The target was a putative colanic acid biosynthesis acetyltransferase from Gordonia.

Target sequence: MDIPSESRFYLRDFRKDGYDKGGSIPKQIAWLAVSGAVLRKWWCPNRFRIAVLRAFGARIGDRTLVRHEVKIHWPWKLTIGSDCWIGEGVWILNLEPVTIGDNTCISQDVLLCTGSHDRRSPRFSYDNAPIHIGDGVWVAARATILRGVRLADRSVVGAATLVTSDVGEGTLRATGAGAAPGGNGLLGQHRPEHSEDTHQ

Starting nanobody, numbered sequentially: EVQLVESGGGLVQPGGSLRLSCVGSGRTSSIFAMGWYRQAPGQEPEFLARIFRSGLIMYADSVKGRFTISRDLAKSTVYLQMDYLKPEDTAVYYCNALVLESGTMAWGQGTQVTVSS

In silico complex, binder last:
Amino acid sequence: MDIPSESRFYLRDFRKDGYDKGGSIPKQIAWLAVSGAVLRKWWCPNRFRIAVLRAFGARIGDRTLVRHEVKIHWPWKLTIGSDCWIGEGVWILNLEPVTIGDNTCISQDVLLCTGSHDRRSPRFSYDNAPIHIGDGVWVAARATILRGVRLADRSVVGAATLVTSDVGEGTLRATGAGAAPGGNGLLGQHRPEHSEDTHQ
Amino acid sequence: EVQLVESGGGLVQPGGSLRLSCVGSGRTSSIFAMGWYRQAPGQEPEFLARIFRSGLIMYADSVKGRFTISRDLAKSTVYLQMDYLKPEDTAVYYCNALVLESGTMAWGQGTQVTVSS
């Protein structure tokens, strides 16, 4: 069954006004159909899910698991290393590239959002930036990682934490509920007047 | 649910050694990685070492060569061998585990390590 009306709506006008999606129109349509109908389903074997993701241009290492209900916006802009776990309900909104290293766990319902809602950008419509996640990183359930953030190797992001700035090697970033026993405060702080977002 | 209990802390002279143990109980099959952190009073927690289900081990640069993490899978136990201890190693040492099913961390109660002459 063909659905031609949707394909023409996505075409050249959208690309001219927004951002480069990185794939041909037929590839984009095929991806949207396959992802929704098959790959997100609980009955889809992981081996098959990974194979299809790779066929659509994702780079995924060995022994990596991508659970059901994972949303990946553009697989050709996604790189995931080996021995990773991508939990149920994770949303990889990768308008810009998202790279994930080896032995990294992205827990349930995490949002990786490369898209911008930035009123501070003189460009106004899009202020997208890639996300880089290193090796041995753990992002706990329901955390949100915003555009341009780098999570360095061995870092940990606590559950339900909103991350707006880089997290250093081995650093634990958490808000209240996810903090280590006896731990104080967050490792980073926000300064609204400063575009710089590095903090401890 | 996963529960962790540390043991092996204590007082030791500079240059000495200690071996910490962390015993996991409960649904330990869901553990992705186990590791060690330490925290001195007034400081942020410091990552020390982590061992993944895959067998990969990672160390912080500050303790590489002096600390060794190992595990006994049958006992759901992780060890931290600490050699050539220095006064700056004085802290409360915490075991943690990254639990897949809940998407949260389990933490132990902590064990005090004191290095002084």
């Amino acid at each position: 069954m063909d659905i031609p009306s949707e394909s023409r709506f996505y075409l050249r006008d959208f690309r001219k006004d927004g951002y480069d999606k990185g794939g041909s129109i037929p590839k984009q349509i095929a991806w949207l159909a396959v992802s929704g109908a098959v790959l997100r389903k609980w009955w889809c074997p992981n081996r098959f899910r990974i194979a299809v993701l790779r066929a659509f241009g994702a780079r995924i290492g060995d022994r990596t698991l991508v659970r059901h209900e994972v949303k990946i916006h553009w697989p050709w802009k996604l790189t995931i290393g080996s021995d990773c776990w991508i939990g149920e309900g994770v949303w990889i909104l990768n308008l810009e590239p998202v790279t994930i290293g080896d032995n990294t766990c992205i827990s349930q319902d995490v949002l990786l959002c490369t898209g911008s809602h930035d009123r501070r950008s003189p460009r106004f419509s899009y202020d997208n930036a890639p996300i880089h996640i290193g090796d041995g990183v753990w992002v706990a359930a329901r955390a949100t990682i915003l555009r341009g953030v780098r999570l360095a190797d061995r870092s940990v992001v606590g559950a339900a934490t909103l991350v707006t700035s880089d997290v250093g090697e081995g650093t634990l970033r958490a808000t209240g509920a996810g903090a280590a026993p006896g731990g104080n405060g967050l490792l980073g702080q926000h300064r609204p007047e400063h575009s710089e977002d590095t903090h401890q | 649910e996963v529960q962790l209990v540390e043991s092996g802390g204590g007082l030791v002279q500079p240059g000495g050694s200690l071996r910490l143990s962390c015993v996991g109980s409960g649904r330990t099959s869901s553990i992705f990685a186990m590791g060690w952190y330490r925290q001195a009073p007034g400081q942020e927690p410091e990552f020390l070492a982590r061992i993944f289900r895959s067998g990969l081990i990672m160390y912080a640069d500050s303790v590489k060569g002096r600390f060794t993490i190992s595990r006994d899978l049958a006992k759901s136990t992780v060890y931290l061998q600490m050699d050539y201890l220095k006064p700056e190693d004085t802290a409360v040492y915490y075991c943690n585990a990254l639990v897949l099913e809940s998407g949260t961390m389990a933490w132990g109660q902590g064990t005090q390590v004191t290095v002084s002459s």

All structures and outcomes were predicted computationally, and none was measured in an assay.

## Variant 1: Thr104Ser

In the binder's CDR3 loop, Thr104 only grazed target Trp138. The serine variant ranked about level with the starting sequence, which remained the working design. Serine made the same marginal contact, suggesting that the methyl group mattered little.

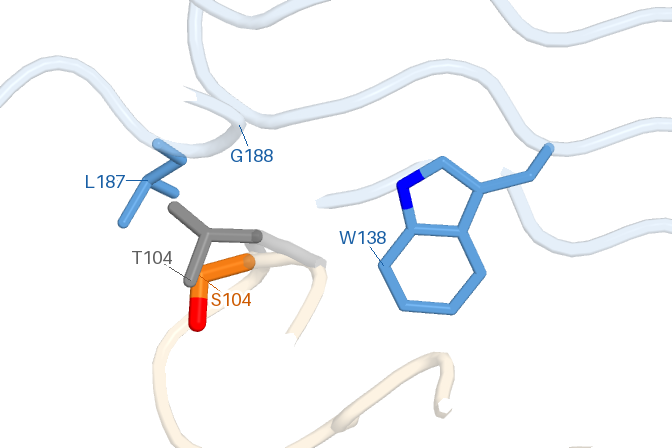
Thr104Ser, with the old binder overlaid on the new pose, the old side chain gray, the new one orange, and target Trp138, Leu187 and Gly188 blue. The close-ups each come from a single predicted structure, whose polar contacts are dashed; the text goes by what most predictions agree on, which may be fewer bonds.

## Variant 2: Ser29Asp

Ser29 in CDR1 had no stable contact with the target. Aspartate ranked higher and entered the working design. It found no steady partner either, so although the binder shifted, direct contacts did not explain the gain.

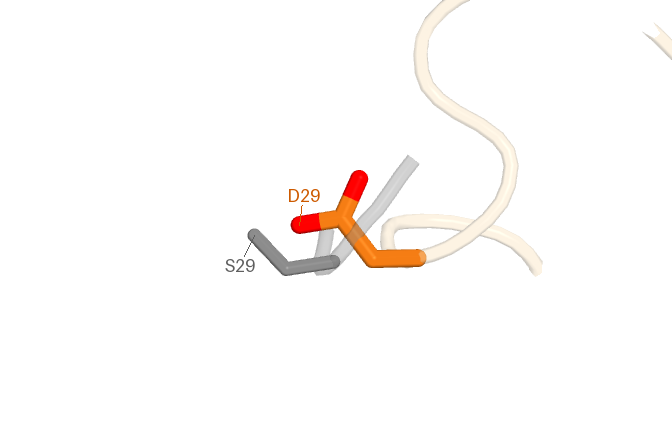
Ser29Asp, with no target residue near enough to draw.

## Variant 3: Phe32Gly/Arg50Lys/Val99Asp/Gly103Pro

Binder Phe32 lay against target Trp85, Asn103, Thr104, Cys105 and Trp138, the last also brushed by Val99. Arg50 hydrogen-bonded to the target backbone at Gly136 and Arg154, and the Gly103 backbone to target Gln108 and Ala141. The variant scored far below the working design and could not be placed reliably. Losing the aromatic ring or stiffening CDR3 may have contributed.

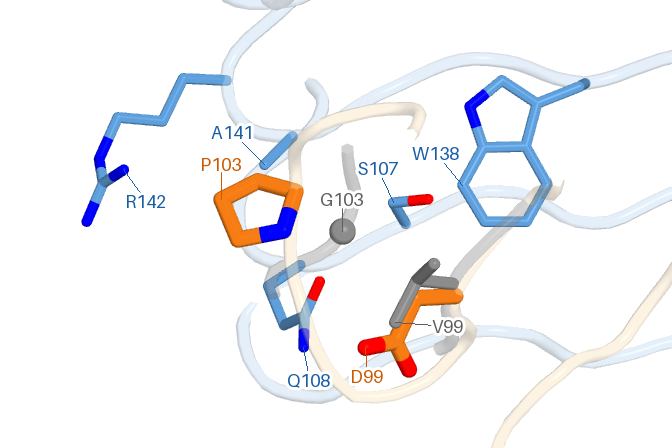
Gly103Pro and Val99Asp, overlaid on the earlier pose near target Gln108, Trp138 and Ala141.

## Variant 4: Met105Tyr

Met105 in CDR3 rested on target Trp138, Val156 and Leu172. Tyrosine was strongly disfavored by the calculation, and no dependable complex emerged. Its rigid ring perhaps could not fit where flexible methionine had.

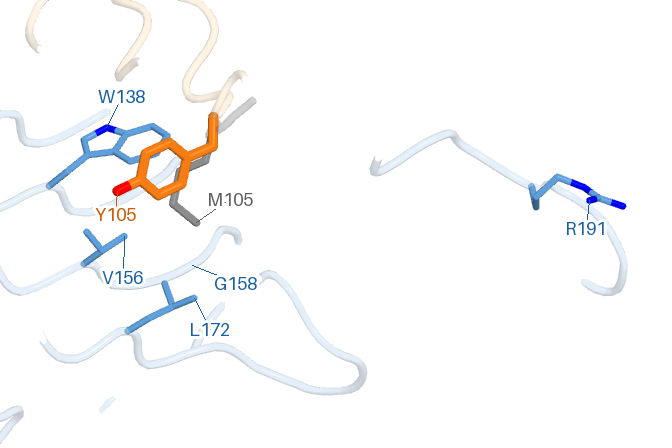
Met105Tyr beside target Trp138, Val156 and Leu172.

## Variant 5: Leu98Phe

Leu98 in CDR3 contacted target Trp138. The predicted effect of phenylalanine was positive, and the mutation was kept. In an adjusted pose, the ring reached target Val156 as well as Trp138, probably covering this hydrophobic patch more fully.

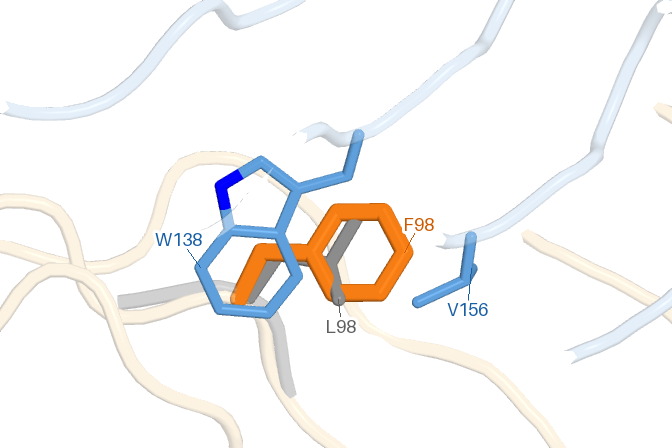
Leu98Phe with target Trp138 and Val156.

## Variant 6: Leu56Thr/Glu101Ser/Gly103Tyr/Met105Glu

Leu56 in CDR2 touched target Asn103. In CDR3, the backbones of Glu101 and Gly103 hydrogen-bonded to target Gln108 and Ala141, respectively, while Met105 lay on Trp138 and Val156. The combination scored above the working design and replaced it.

Tyr103 formed hydrogen bonds with target Trp85 and Glu88 and nestled against them and Gly87, Cys105, Ser107 and Gln108. Thr56 gained a hydrogen bond to target Asn103 and Glu105 one to Trp138, whereas Ser101 had no lasting partner. As the binder moved, its Phe32 and Leu100 reached target Trp138, but Phe32 left Trp85, Arg50 lost its bond to Arg154, and framework Tyr94 left Pro181. The new polar and aromatic contacts plausibly outweighed these losses, though this variant alone could not apportion the credit.

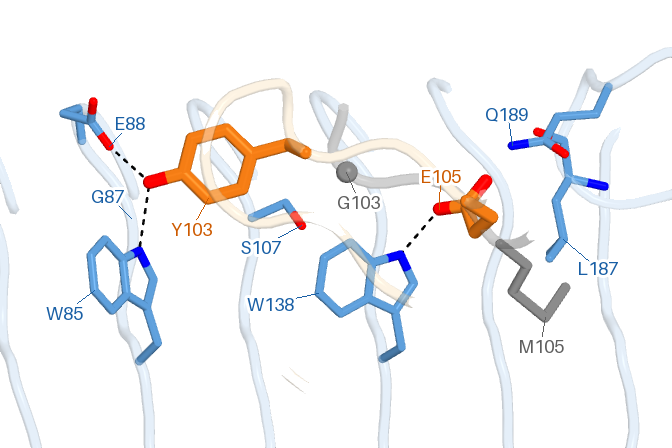
Gly103Tyr and Met105Glu among target Trp85, Glu88, Ser107 and Trp138.

## Variant 7: Ser54Gly/Phe98Leu/Val99Met/Tyr103Glu

Ser54 in CDR2 touched target Asp83 and hydrogen-bonded to Asn103. Binder Phe98 covered Trp138 and Val156, Val99 skimmed Trp138, and Tyr103 bridged Trp85 and Glu88. The variant ranked far lower, with its placement uncertain. Removing two rings and bringing a negative charge near target Glu88 were both possible causes.

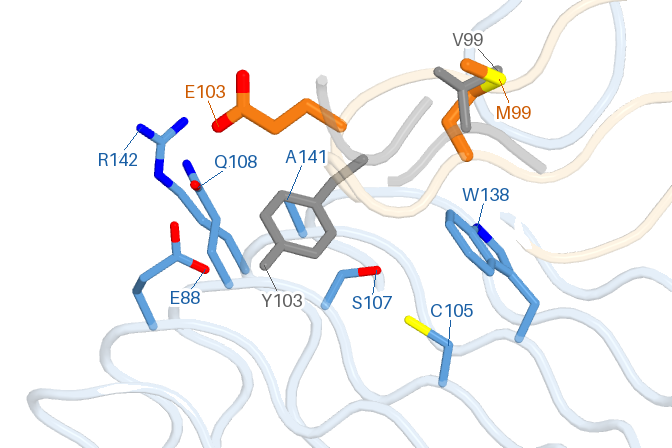
Tyr103Glu and Val99Met, superimposed on the earlier pose near target Glu88, Gln108 and Trp138.

## Variant 8: Arg50Asp/Ser54Thr/Phe98Trp/Val99Leu

Binder Arg50 and Val99 made only glancing contact with target Arg154 and Trp138, respectively, while Ser54 engaged Asp83 and Asn103, and Phe98 met Trp138 and Val156. The predicted effect was strongly negative, leaving no trustworthy structure. Larger side chains may have crowded Trp138, but the two CDR2 mutations could equally have been responsible.

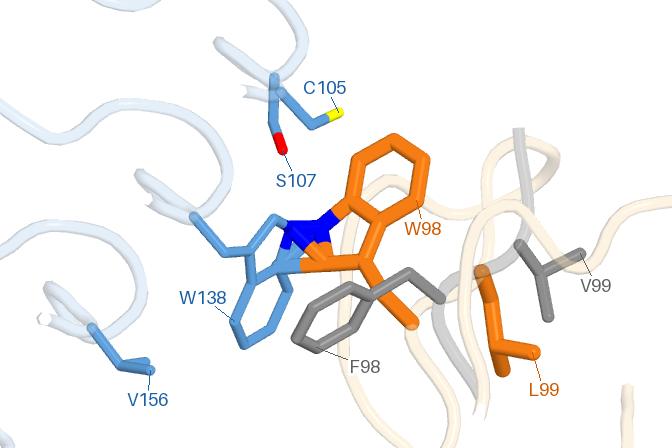
Phe98Trp and Val99Leu near target Cys105, Ser107, Trp138 and Val156.

## Variant 9: Met34Thr/Phe98Gln/Tyr103Gly/Glu105Pro

Met34 in CDR1 lacked a consistent target contact, whereas binder Phe98 and Glu105 met Trp138, and Tyr103 bonded to Trp85 and Glu88. This set was disfavored by the calculation.

Thr34 remained unengaged, Gln98 and Pro105 touched target Trp138, and Gly103 recovered the backbone bond to Ala141. In the altered pose, binder Phe32 and Leu100 left Trp138, Phe32 met Cys84 and Trp85, and Trp107 reached Ala180. These gains apparently did not make up for losing the tyrosine's contacts, the packing against Val156 and the hydrogen bond to Trp138.

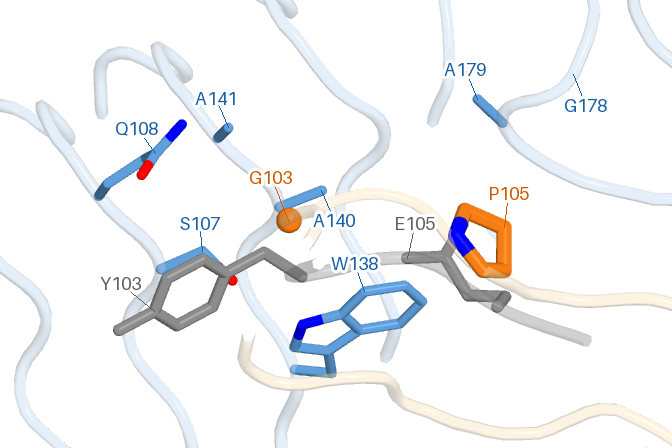
Tyr103Gly and Glu105Pro with target Gln108, Trp138 and Ala141.

## Variant 10: Tyr103Asn

Binder Tyr103, which spanned the target surface from Trp85 and Glu88 to Gln108, was mutated alone. Asparagine scored far below it. With the binder repositioned, the new residue touched target Ser107 and hydrogen-bonded to Gln108, but no longer reached Trp85 or Glu88. Polarity thus seemed insufficient without tyrosine's length and broad ring.

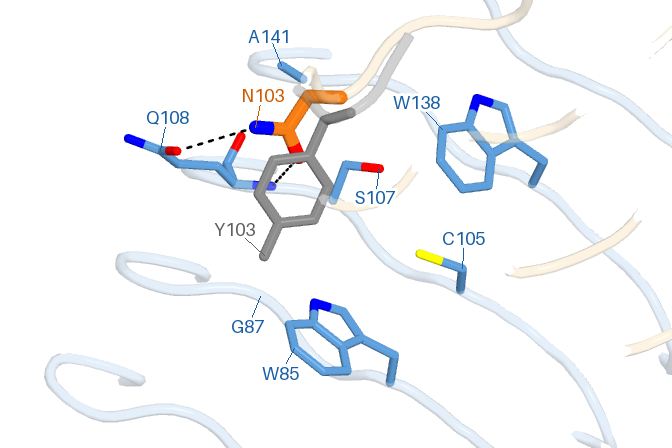
Tyr103Asn near target Trp85, Ser107 and Gln108.

## Variant 11: Arg53Gln/Phe98Lys/Val99Thr/Tyr103Leu

Arg53 in CDR2 lightly touched target Trp85, as Val99 did Trp138. Binder Phe98 occupied the Trp138 and Val156 patch, and Tyr103 linked Trp85 with Glu88. The calculation heavily disfavored the variant and gave no reliable arrangement. A charge on the hydrophobic patch and the loss of tyrosine's hydrogen bonds were plausible liabilities.

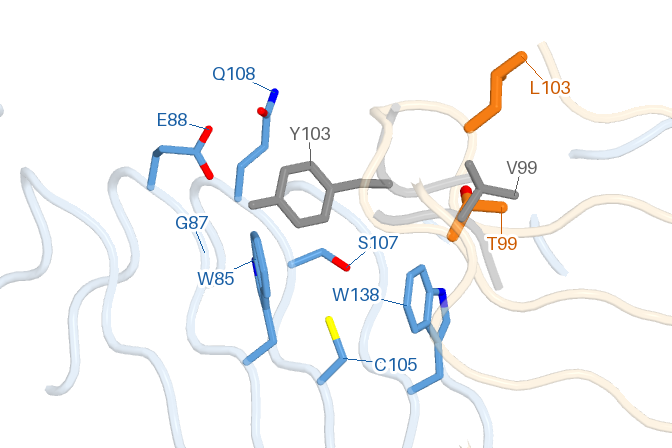
Tyr103Leu and Val99Thr, laid over the earlier pose beside target Trp85, Glu88 and Trp138.

## Variant 12: Phe32Tyr/Phe52Gly/Leu100Tyr/Thr104Ser

Binder Phe32 contacted target Asn103, Thr104, Cys105 and Trp138, and Phe52 lay on Asn103 and Gly136. Binder Leu100 met both Trp85 and Trp138, while the binder's own Thr104 grazed Trp138. The variant ranked much lower, and its docking was unresolved. Since Thr104Ser had been neutral earlier, added bulk at 32 and 100 or the missing ring at 52 seemed likelier causes.

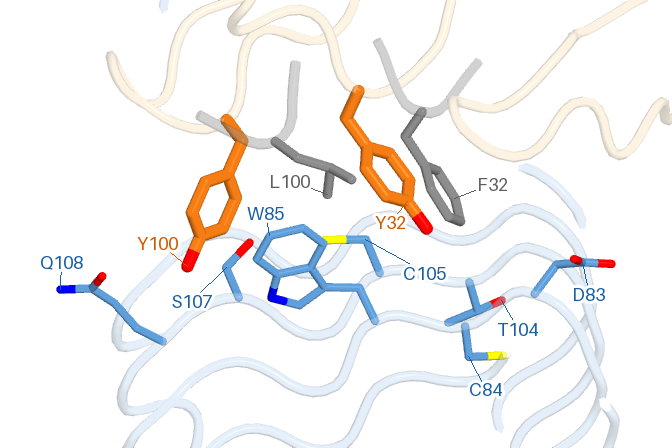
Phe32Tyr and Leu100Tyr near target Trp85, Thr104 and Cys105.

## Variant 13: Phe32Leu

This mutation removed the CDR1 ring that lay against target Asn103, Thr104, Cys105 and Trp138. Its predicted effect was large and negative, with no credible pose. Because leucine is also hydrophobic, the site probably depended on phenylalanine's size or flat shape.

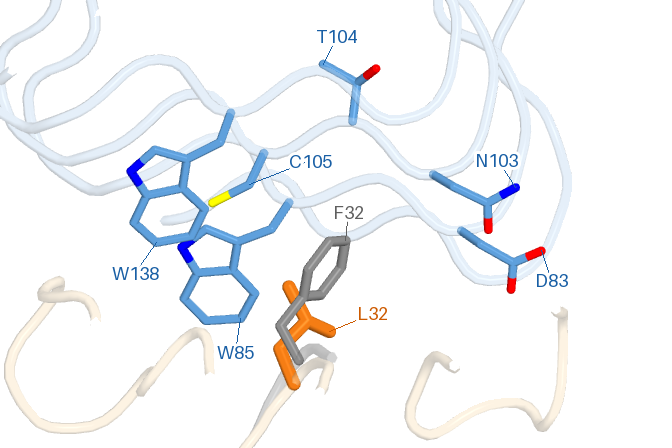
Phe32Leu with target Asn103, Thr104, Cys105 and Trp138.

## Variant 14: Arg53Gly

Binder Arg53 scarcely reached target Trp85. Glycine nevertheless scored far below the working design. The binder shifted, and Gly53 made no persistent contact. So faint a lost interaction did not explain the drop, although glycine may have loosened CDR2.

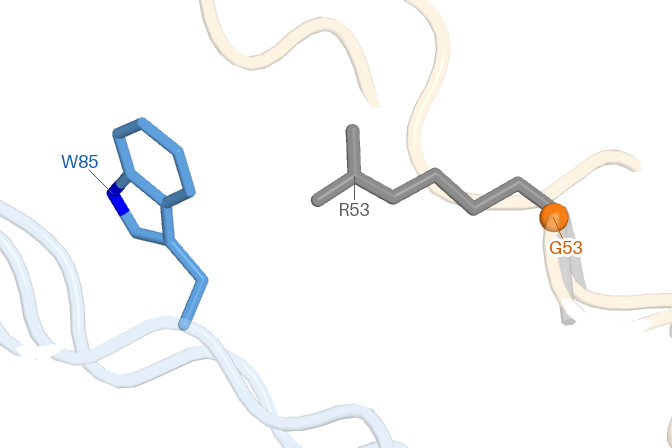
Arg53Gly beside target Trp85.

## Variant 15: Phe52Lys/Arg53Phe/Tyr103Val/Thr104Val

Binder Phe52 rested on target Asn103 and Gly136, and Tyr103 bonded to Trp85 and Glu88, while binder Arg53 and Thr104 brushed Trp85 and Trp138, respectively. The variant ranked far lower and could not be positioned with confidence. Losing Tyr103 might have sufficed, but the effects were not separable.

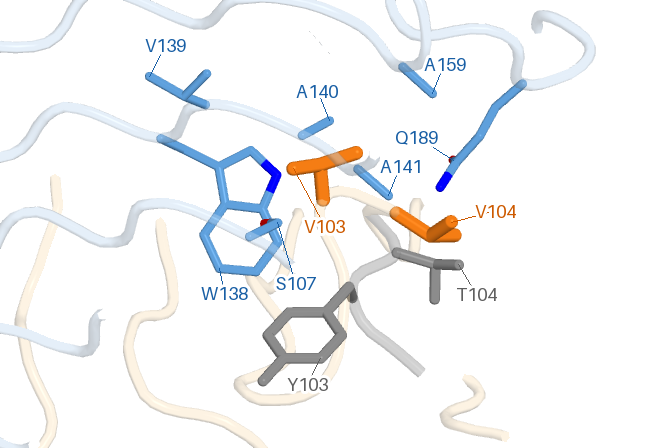
Tyr103Val and Thr104Val, overlaid on the earlier pose near target Ser107, Trp138 and Ala141.

## What the predictions favored

The best design was variant 6, carrying Ser29Asp/Leu56Thr/Leu98Phe/Glu101Ser/Gly103Tyr/Met105Glu. It ranked far above the start, and its interface was predicted with confidence.

Final sequence: EVQLVESGGGLVQPGGSLRLSCVGSGRTDSIFAMGWYRQAPGQEPEFLARIFRSGTIMYADSVKGRFTISRDLAKSTVYLQMDYLKPEDTAVYYCNAFVLSSYTEAWGQGTQVTVSS

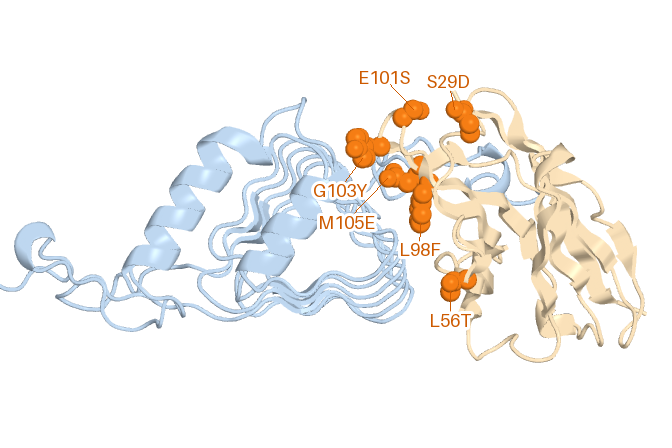
The final complex, with the target pale blue, the binder pale orange and side chains differing from the start as orange spheres.

The predictions favored aromatic side chains around target Trp85 and Trp138. Single mutations supported three binder positions: phenylalanine at 32, phenylalanine at 98 reaching Val156, and tyrosine at 103 hydrogen-bonding to Trp85 and Glu88. Less firmly established, because they were changed only in groups, were hydrophobic Phe52 and Leu100, small polar Ser54 and Thr56 bonding to target Asn103, and Glu105 bonding to Trp138. Binder Asp29 and Arg53 were also preferred, despite little or no direct contact.

The choices to avoid, by the same calculations, were leucine at 32, glycine at 53, tyrosine at 105 and a smaller residue in place of Tyr103.